Engineer: The target is the Cwf19-like C-terminal domain-containing protein from leotiomyceta: MICCIGTEAYVTTAKGPLPGPDHFASSGLSFPCHQLIIPLSHESTFQAMGEDADKTYKDMTRFKEAMQAMVASQSKYKLGAVTWEISRQKGIHIHWQFLPVSHHLIRKGLVEAAFKVEAENQKYPTFQEEDLGPATNEPTDFFRVWIWADDGETGIQSKELVMRLDDSFRFDLQFGRRVMAKLLGLEARLSWRDVVQSTPEEIEDVNRFKSTFKPWDFSLEE

The starting minibinder is: MSEEEILEKLFKRVFRKYASLTVDMIKNPDYDEEKNKEARRLLREVYRIRKRLEKIRGKFRFDF

The predicted pose of the binder on its target:
Amino acid sequence: MICCIGTEAYVTTAKGPLPGPDHFASSGLSFPCHQLIIPLSHESTFQAMGEDADKTYKDMTRFKEAMQAMVASQSKYKLGAVTWEISRQKGIHIHWQFLPVSHHLIRKGLVEAAFKVEAENQKYPTFQEEDLGPATNEPTDFFRVWIWADDGETGIQSKELVMRLDDSFRFDLQFGRRVMAKLLGLEARLSWRDVVQSTPEEIEDVNRFKSTFKPWDFSLEE
Amino acid sequence: MSEEEILEKLFKRVFRKYASLTVDMIKNPDYDEEKNKEARRLLREVYRIRKRLEKIRGKFRFDF
């Protein structure tokens, strides 16, 4: 369900959110905040967007950073966030999945470890620390994850991990969700089909997100 | 109703269809040529209505 629309991207709720409605309540969020950041362009990679790639990446990054600031501020710096992307030629629509996560799990390196361990268990390629950005000449096939926290005192922690993908193995499109479900003890909610919300429940989450996000929502000013 | 109000309602309706189809394709990733054609058709409509609204408003802004 649509939450906001920018010039090159928009934000929706994730159908079947991984966290339940009250998962972050003790941290100050009254909604799951499992969001999709979706390009306006109908392409499976940034490379396929041609001239629109850079402005699309910038708009999506603005939404990601605005939501990061929101979750940190609303939780009094108890929450950071994880954002992941699957990019494959002739694959699914490019989109980013955004999920809040305890700042402590980020500081302890447990989010990073969870992604690396699960990739190893699945016999996937190793993650590398990279900053790909949008590029017409960059690789088109990868999984990437941004791990971000601001603890309010020691500064911002930010990391980008990239796993290159190819046709030598089958990549699970639910990989990011699986990693986070195991890390957060939410395996009972792993299948998004089992946790799809009713229309009224989803509308309520949208309304709570929009009300909370409003101070950071640059799309209402531009 | 003004032209701007008519176009805004039309934009929201078309964009909701486009976004709903996009999320469906994300969740059900098996390739579907007819869904891809419909999504591209809806996106062209989104851009056409947006251009008309930007001409009237001087900027792009929506509160969904």

Analyst: All structures and binding outcomes here are computed predictions, not measurements.

Engineer: Characterise the effect of the binder replacement F15Q. In helix 1, F15 rests against target I2, I5, Y10 and L40.

Analyst: Predicted binding suffers greatly, and the design cannot be placed reliably on the target. A polar amide probably makes a poor substitute for a ring in this hydrophobic patch. The starting design remains the baseline.

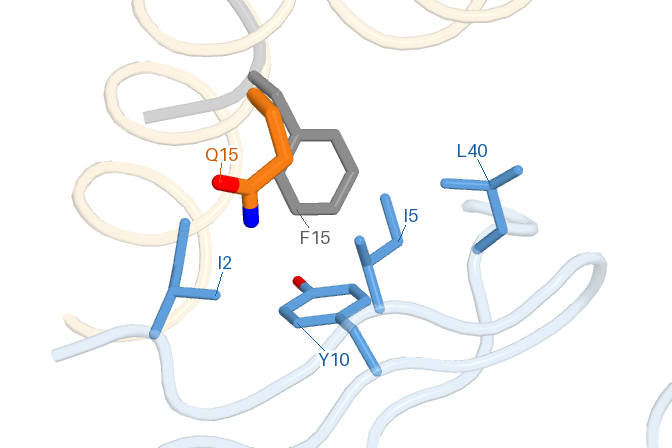
F15Q is overlaid on the earlier pose, with the old side chain gray, the new one orange, and target I2, I5, Y10 and L40 blue. Dashes in these pictures mark polar contacts in a single prediction; the discussion ignores those that don't recur across predictions.

Engineer: Should Y47R be avoided? This helix 2 tyrosine touches target L40.

Analyst: Not necessarily; it is predicted to be neutral, and the baseline stays. Arginine only grazes target L40, S41 and D52, suggesting that the tyrosine's contact contributes little.

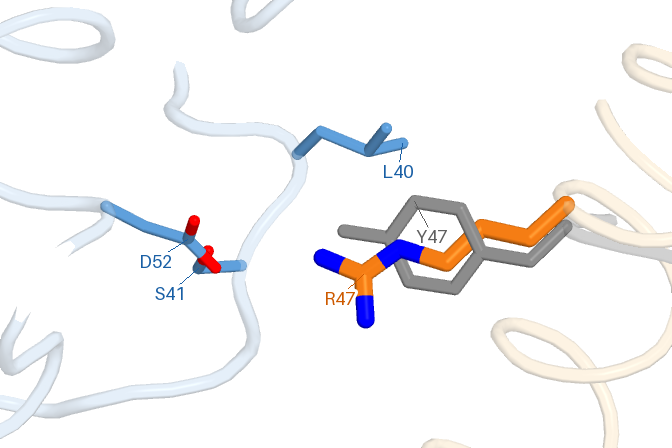
Y47R is shown with target L40, S41 and D52.

Engineer: Binder A39, in helix 2, sits against target H42. If the baseline acquires A39L, which way does binding move?

Analyst: Probably nowhere, so alanine stays. Leucine still meets H42, while binder P29 loses target I92. The extra bulk seems to fit without adding anything useful.

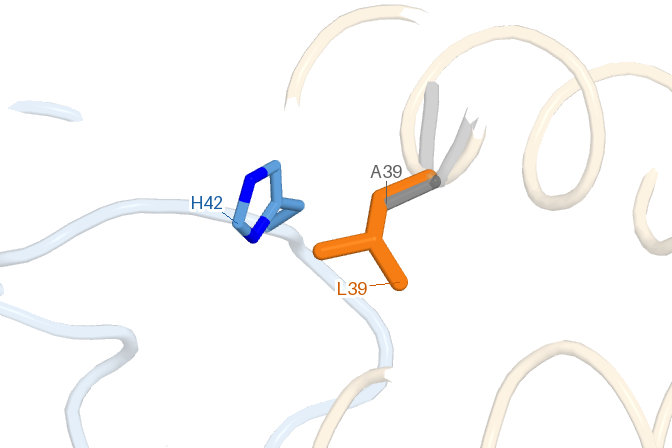
A39L is shown with target H42.

Engineer: Do P29T, L43A and R61A together improve affinity? Loop residue P29 touches target I92 and L173, helix 2's L43 touches target L40 and S41, and R61 in the tail contacts target L220, hydrogen-bonding to its backbone.

Analyst: No, modelled affinity is steady, and none is kept. T29 retains L173, A43 only brushes L40, and A61 meets target E221. Binder Y18 and T22 gain contacts with target Y10 while binder F60 loses target G6 and T7, so gains may offset losses.

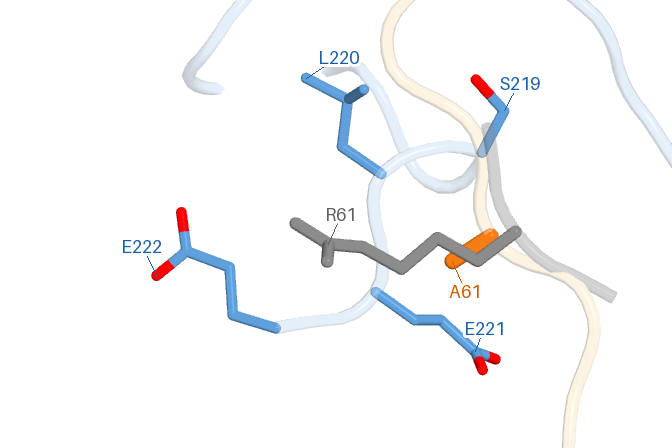
R61A is shown with target S219, L220, E221 and E222.

Engineer: Report the expected outcome of R16M, I26T and K27V in helix 1. R16 grazes target I2, and I26 touches target H93 and H95. K27 lies against target K15 and W192, hydrogen-bonds to the K15 backbone, and sits near the target's similarly charged R177.

Analyst: Likely comparable to the baseline, which stands. M16 still grazes I2, T26 keeps only H95, and V27 touches K15 and W192 without the hydrogen bond. Relief of charge repulsion might balance the lost contacts, but the effects cannot be separated.

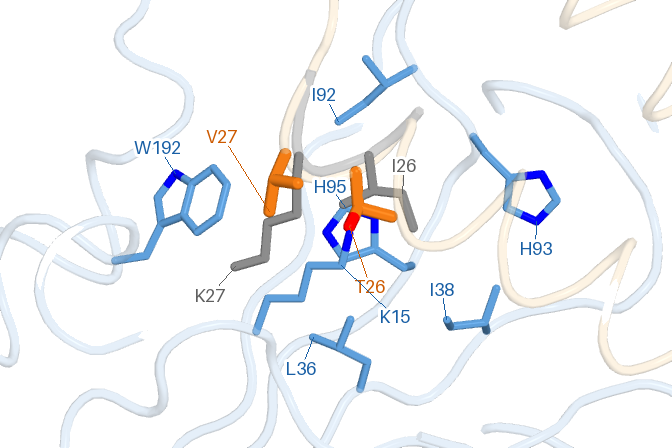
I26T and K27V are shown with target residues including K15, H93, H95 and W192.

Engineer: Predict how A39K shifts affinity, again replacing the alanine beside target H42.

Analyst: Downward; affinity likely drops, so it is discarded. Lysine touches H42 and even hydrogen-bonds to it, though binder F11 loses target I5. Since leucine is tolerated, the cost may come from partly burying a charge rather than from size.

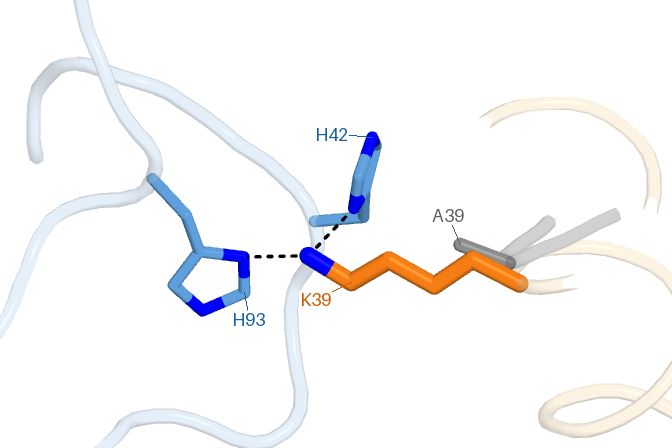
A39K is shown with target H42 and H93.

Engineer: Characterise the effect of K59S, at a binder loop position with no consistent target contact.

Analyst: Computed binding is unaltered, and lysine stays. Serine just reaches target E222, which binder R61 now also touches. The position appears peripheral.

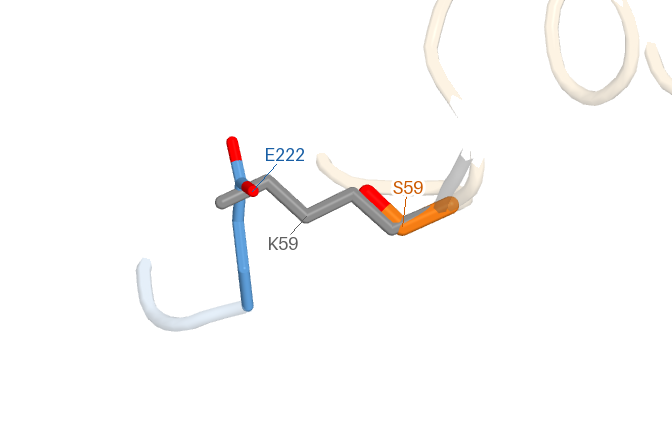
K59S is shown with target E222.

Engineer: Should the combination R16E, Y18F and R40K be avoided? R16 grazes target I2, and helix 1's Y18 hydrogen-bonds to the target's L40 backbone. In helix 2, R40 touches target H42, bonds to its backbone and forms a salt bridge with target E43.

Analyst: Not necessarily; the prediction is neutral, leaving the baseline in place. E16 still grazes I2, F18 leans on target Y10, and K40 touches H42. Both hydrogen bonds and the salt bridge disappear, so they seem dispensable in this combination.

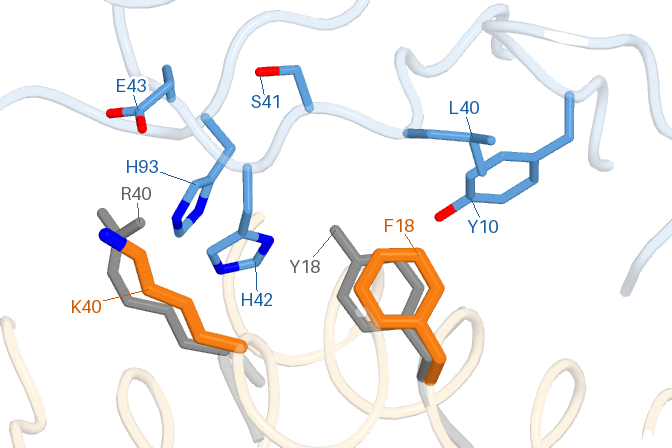
Y18F and R40K are shown with target residues including Y10, L40, H42 and E43.

Engineer: Binder R50, in helix 2, touches target T7, hydrogen-bonds to its backbone and pairs with target E8's negative charge. Where would binding move with R50Y?

Analyst: Sharply downward, most likely, so arginine stays. Tyrosine finds no lasting contact. Binder F60 also loses target G6 and T7, and binder R61 loses its hydrogen bond to target L220. Arginine's long, charged side chain may both secure this edge and help position the tail.

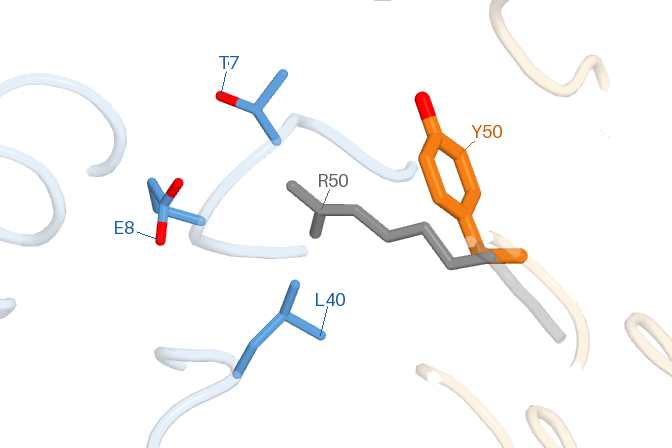
R50Y is shown with target T7, E8 and L40.

Engineer: Does K27Y improve affinity? This is the lysine against target K15 and W192, near target R177.

Analyst: Yes, predicted affinity improves, and this design becomes the baseline. Tyrosine keeps both contacts and the K15 backbone bond, and reaches target L36; binder V23 also gains K15. Removing repulsion while preserving packing may explain it. Valine also removes the charge without a gain, but its accompanying replacements cloud that comparison.

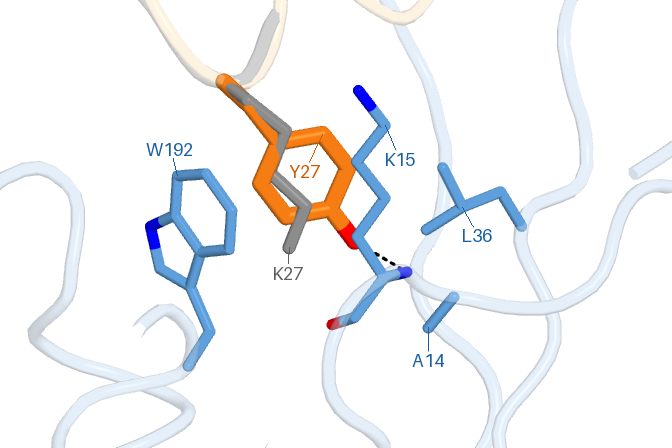
K27Y is shown with target A14, K15, L36 and W192.

Engineer: Report the expected outcome of F15M, T22V and F62I. F15 occupies the target's hydrophobic patch, helix 1's T22 touches target H93 and hydrogen-bonds to target Y10, and F62 in the tail touches target I5.

Analyst: Likely improved, and all three join Y27 in the baseline. M15 retains target I2, I5, Y10 and L40, V22 keeps H93 without the Y10 bond, and I62 keeps I5. Binder V23 gains target T12, while some contacts lapse, including Y27's with L36. The nonpolar side chains may fit together better, but no single replacement can be credited.

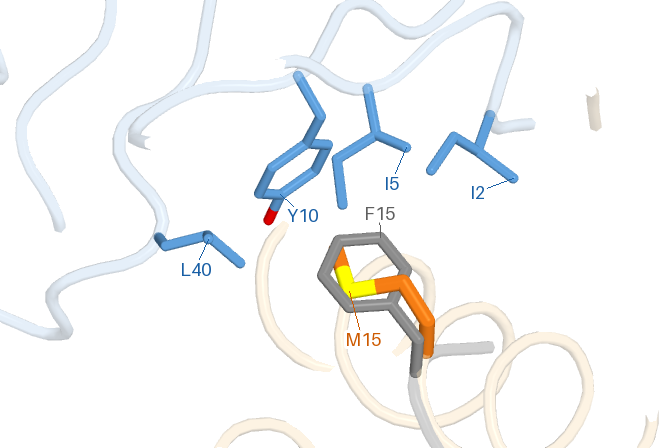
F15M is shown with target I2, I5, Y10 and L40.

Engineer: Predict the direction for Y27T. The tyrosine now touches target K15 and W192 and bonds to the K15 backbone.

Analyst: Neither direction; affinity is likely unchanged, and tyrosine stays. Threonine touches both residues, trading the K15 bond for one from its own backbone to W192. An aromatic ring appears unnecessary here.

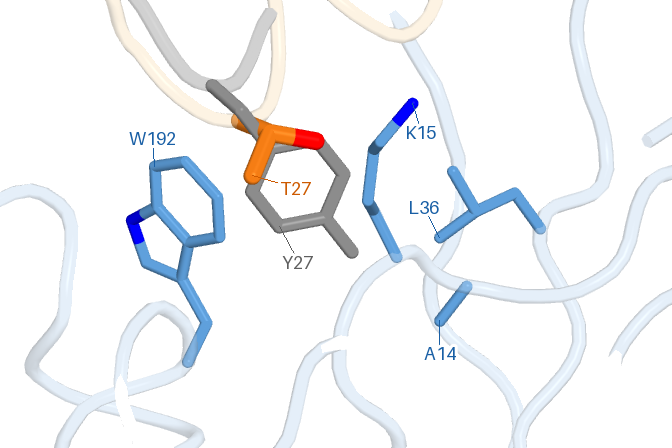
Y27T is shown with target A14, K15, L36 and W192.

Engineer: Characterise the effect of F64L. The binder's terminal residue lies against target I2 and I5, and its backbone hydrogen-bonds to target K210.

Analyst: Modelled binding is unaltered, so the baseline holds. Leucine preserves those interactions and adds target C4, suggesting that another sizeable hydrophobic side chain serves equally well.

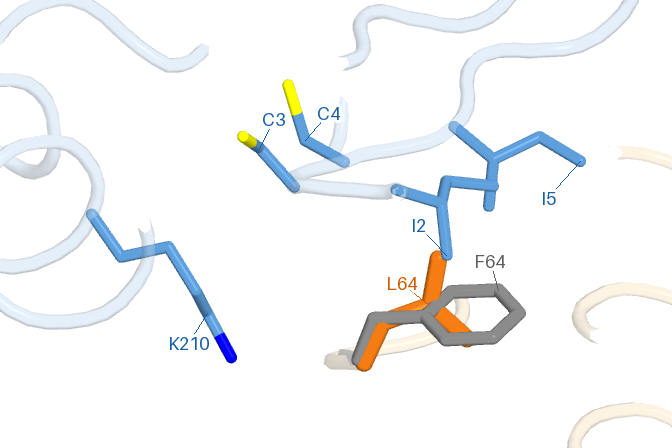
F64L is shown with target I2, C3, C4, I5 and K210.

Engineer: Should S2T, Y27T and N28E together be avoided? S2 has no stable target contact, Y27 meets target K15 and W192, and loop residue N28 skims target W192 and R193.

Analyst: Not necessarily; they are predicted to be neutral and are not kept. T2 remains unengaged, T27 touches K15 and W192, and E28 meets W192 and forms a salt bridge with R193. Binder D24 also pairs with K15. These charge pairs may only repay the cost of displacing water.

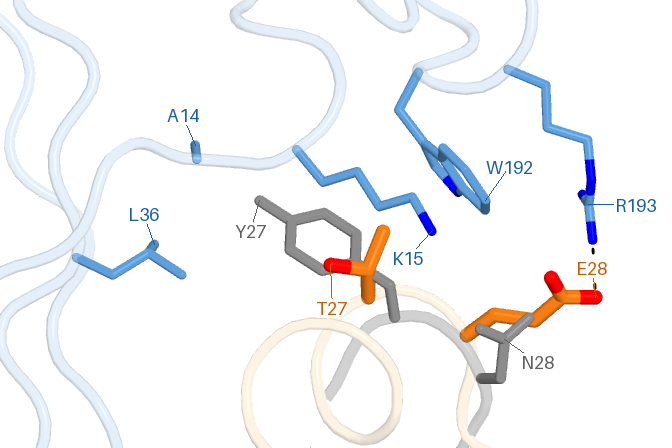
Y27T and N28E are shown with target A14, K15, L36, W192 and R193.

Engineer: Binder K59 now rests against target E222. Where would K59R move binding?

Analyst: Probably nowhere, and the baseline stands. Arginine only brushes target E221 and E222, and binder I62 loses target I5. As with serine, this position seems to matter little.

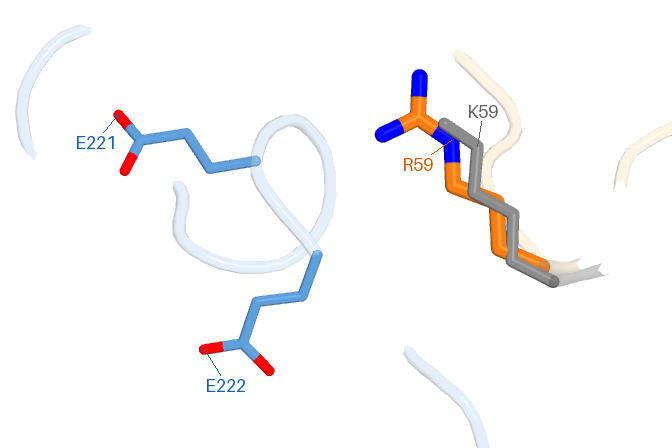
K59R is shown with target E221 and E222.

Engineer: Does V23I improve affinity? This helix 1 valine contacts target T12 and K15.

Analyst: No, computed affinity is steady, so valine stays. Isoleucine meets the same residues, and binder A19 regains target I2. The extra carbon apparently adds little.

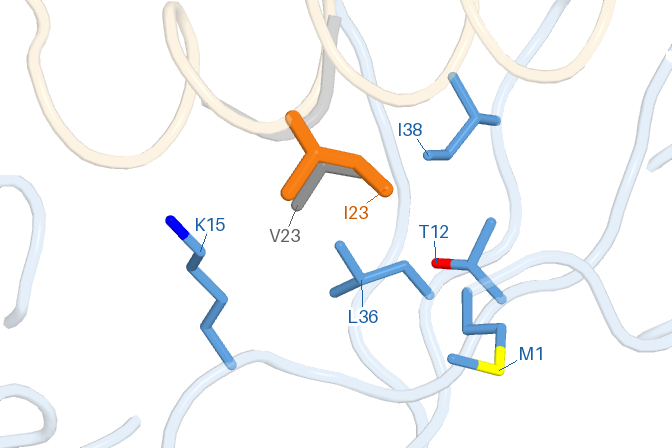
V23I is shown with target M1, T12, K15, L36 and I38.

Engineer: Which design is best overall?

Analyst: The baseline carrying F15M, T22V, K27Y and F62I, which is predicted to bind better than the start: MSEEEILEKLFKRVMRKYASLVVDMIYNPDYDEEKNKEARRLLREVYRIRKRLEKIRGKFRIDF

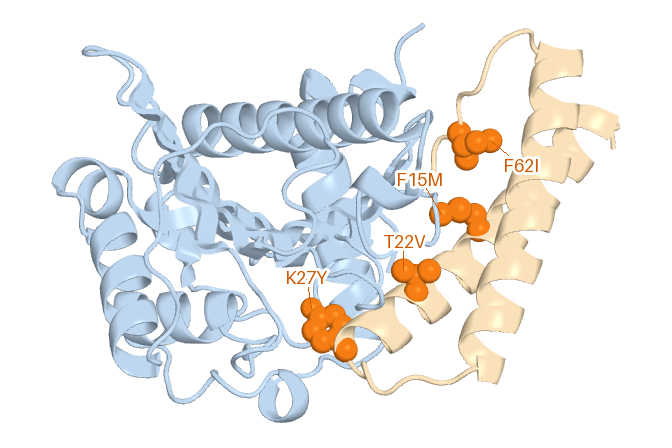
The final complex shows the target in pale blue and the binder in pale orange, with changed side chains as orange spheres.

Engineer: What does this target want from a binder?

Analyst: The predictions favor hydrophobic cover for target I2, I5, Y10 and L40: methionine or phenylalanine at binder position 15, supported by nonpolar residues at 62 and 64. They favor arginine at 50, reaching the target's T7 backbone, and an uncharged residue such as tyrosine or threonine at 27, against target K15 and W192. Valine at 22 suits target H93, at least in combination, and alanine or leucine at 39 suits target H42.

They argue against glutamine at 15, lysine at 39 and tyrosine at 50. The replacements tried at 47 and 59, and the added salt bridges to target K15 and R193, bring no predicted gain in these designs.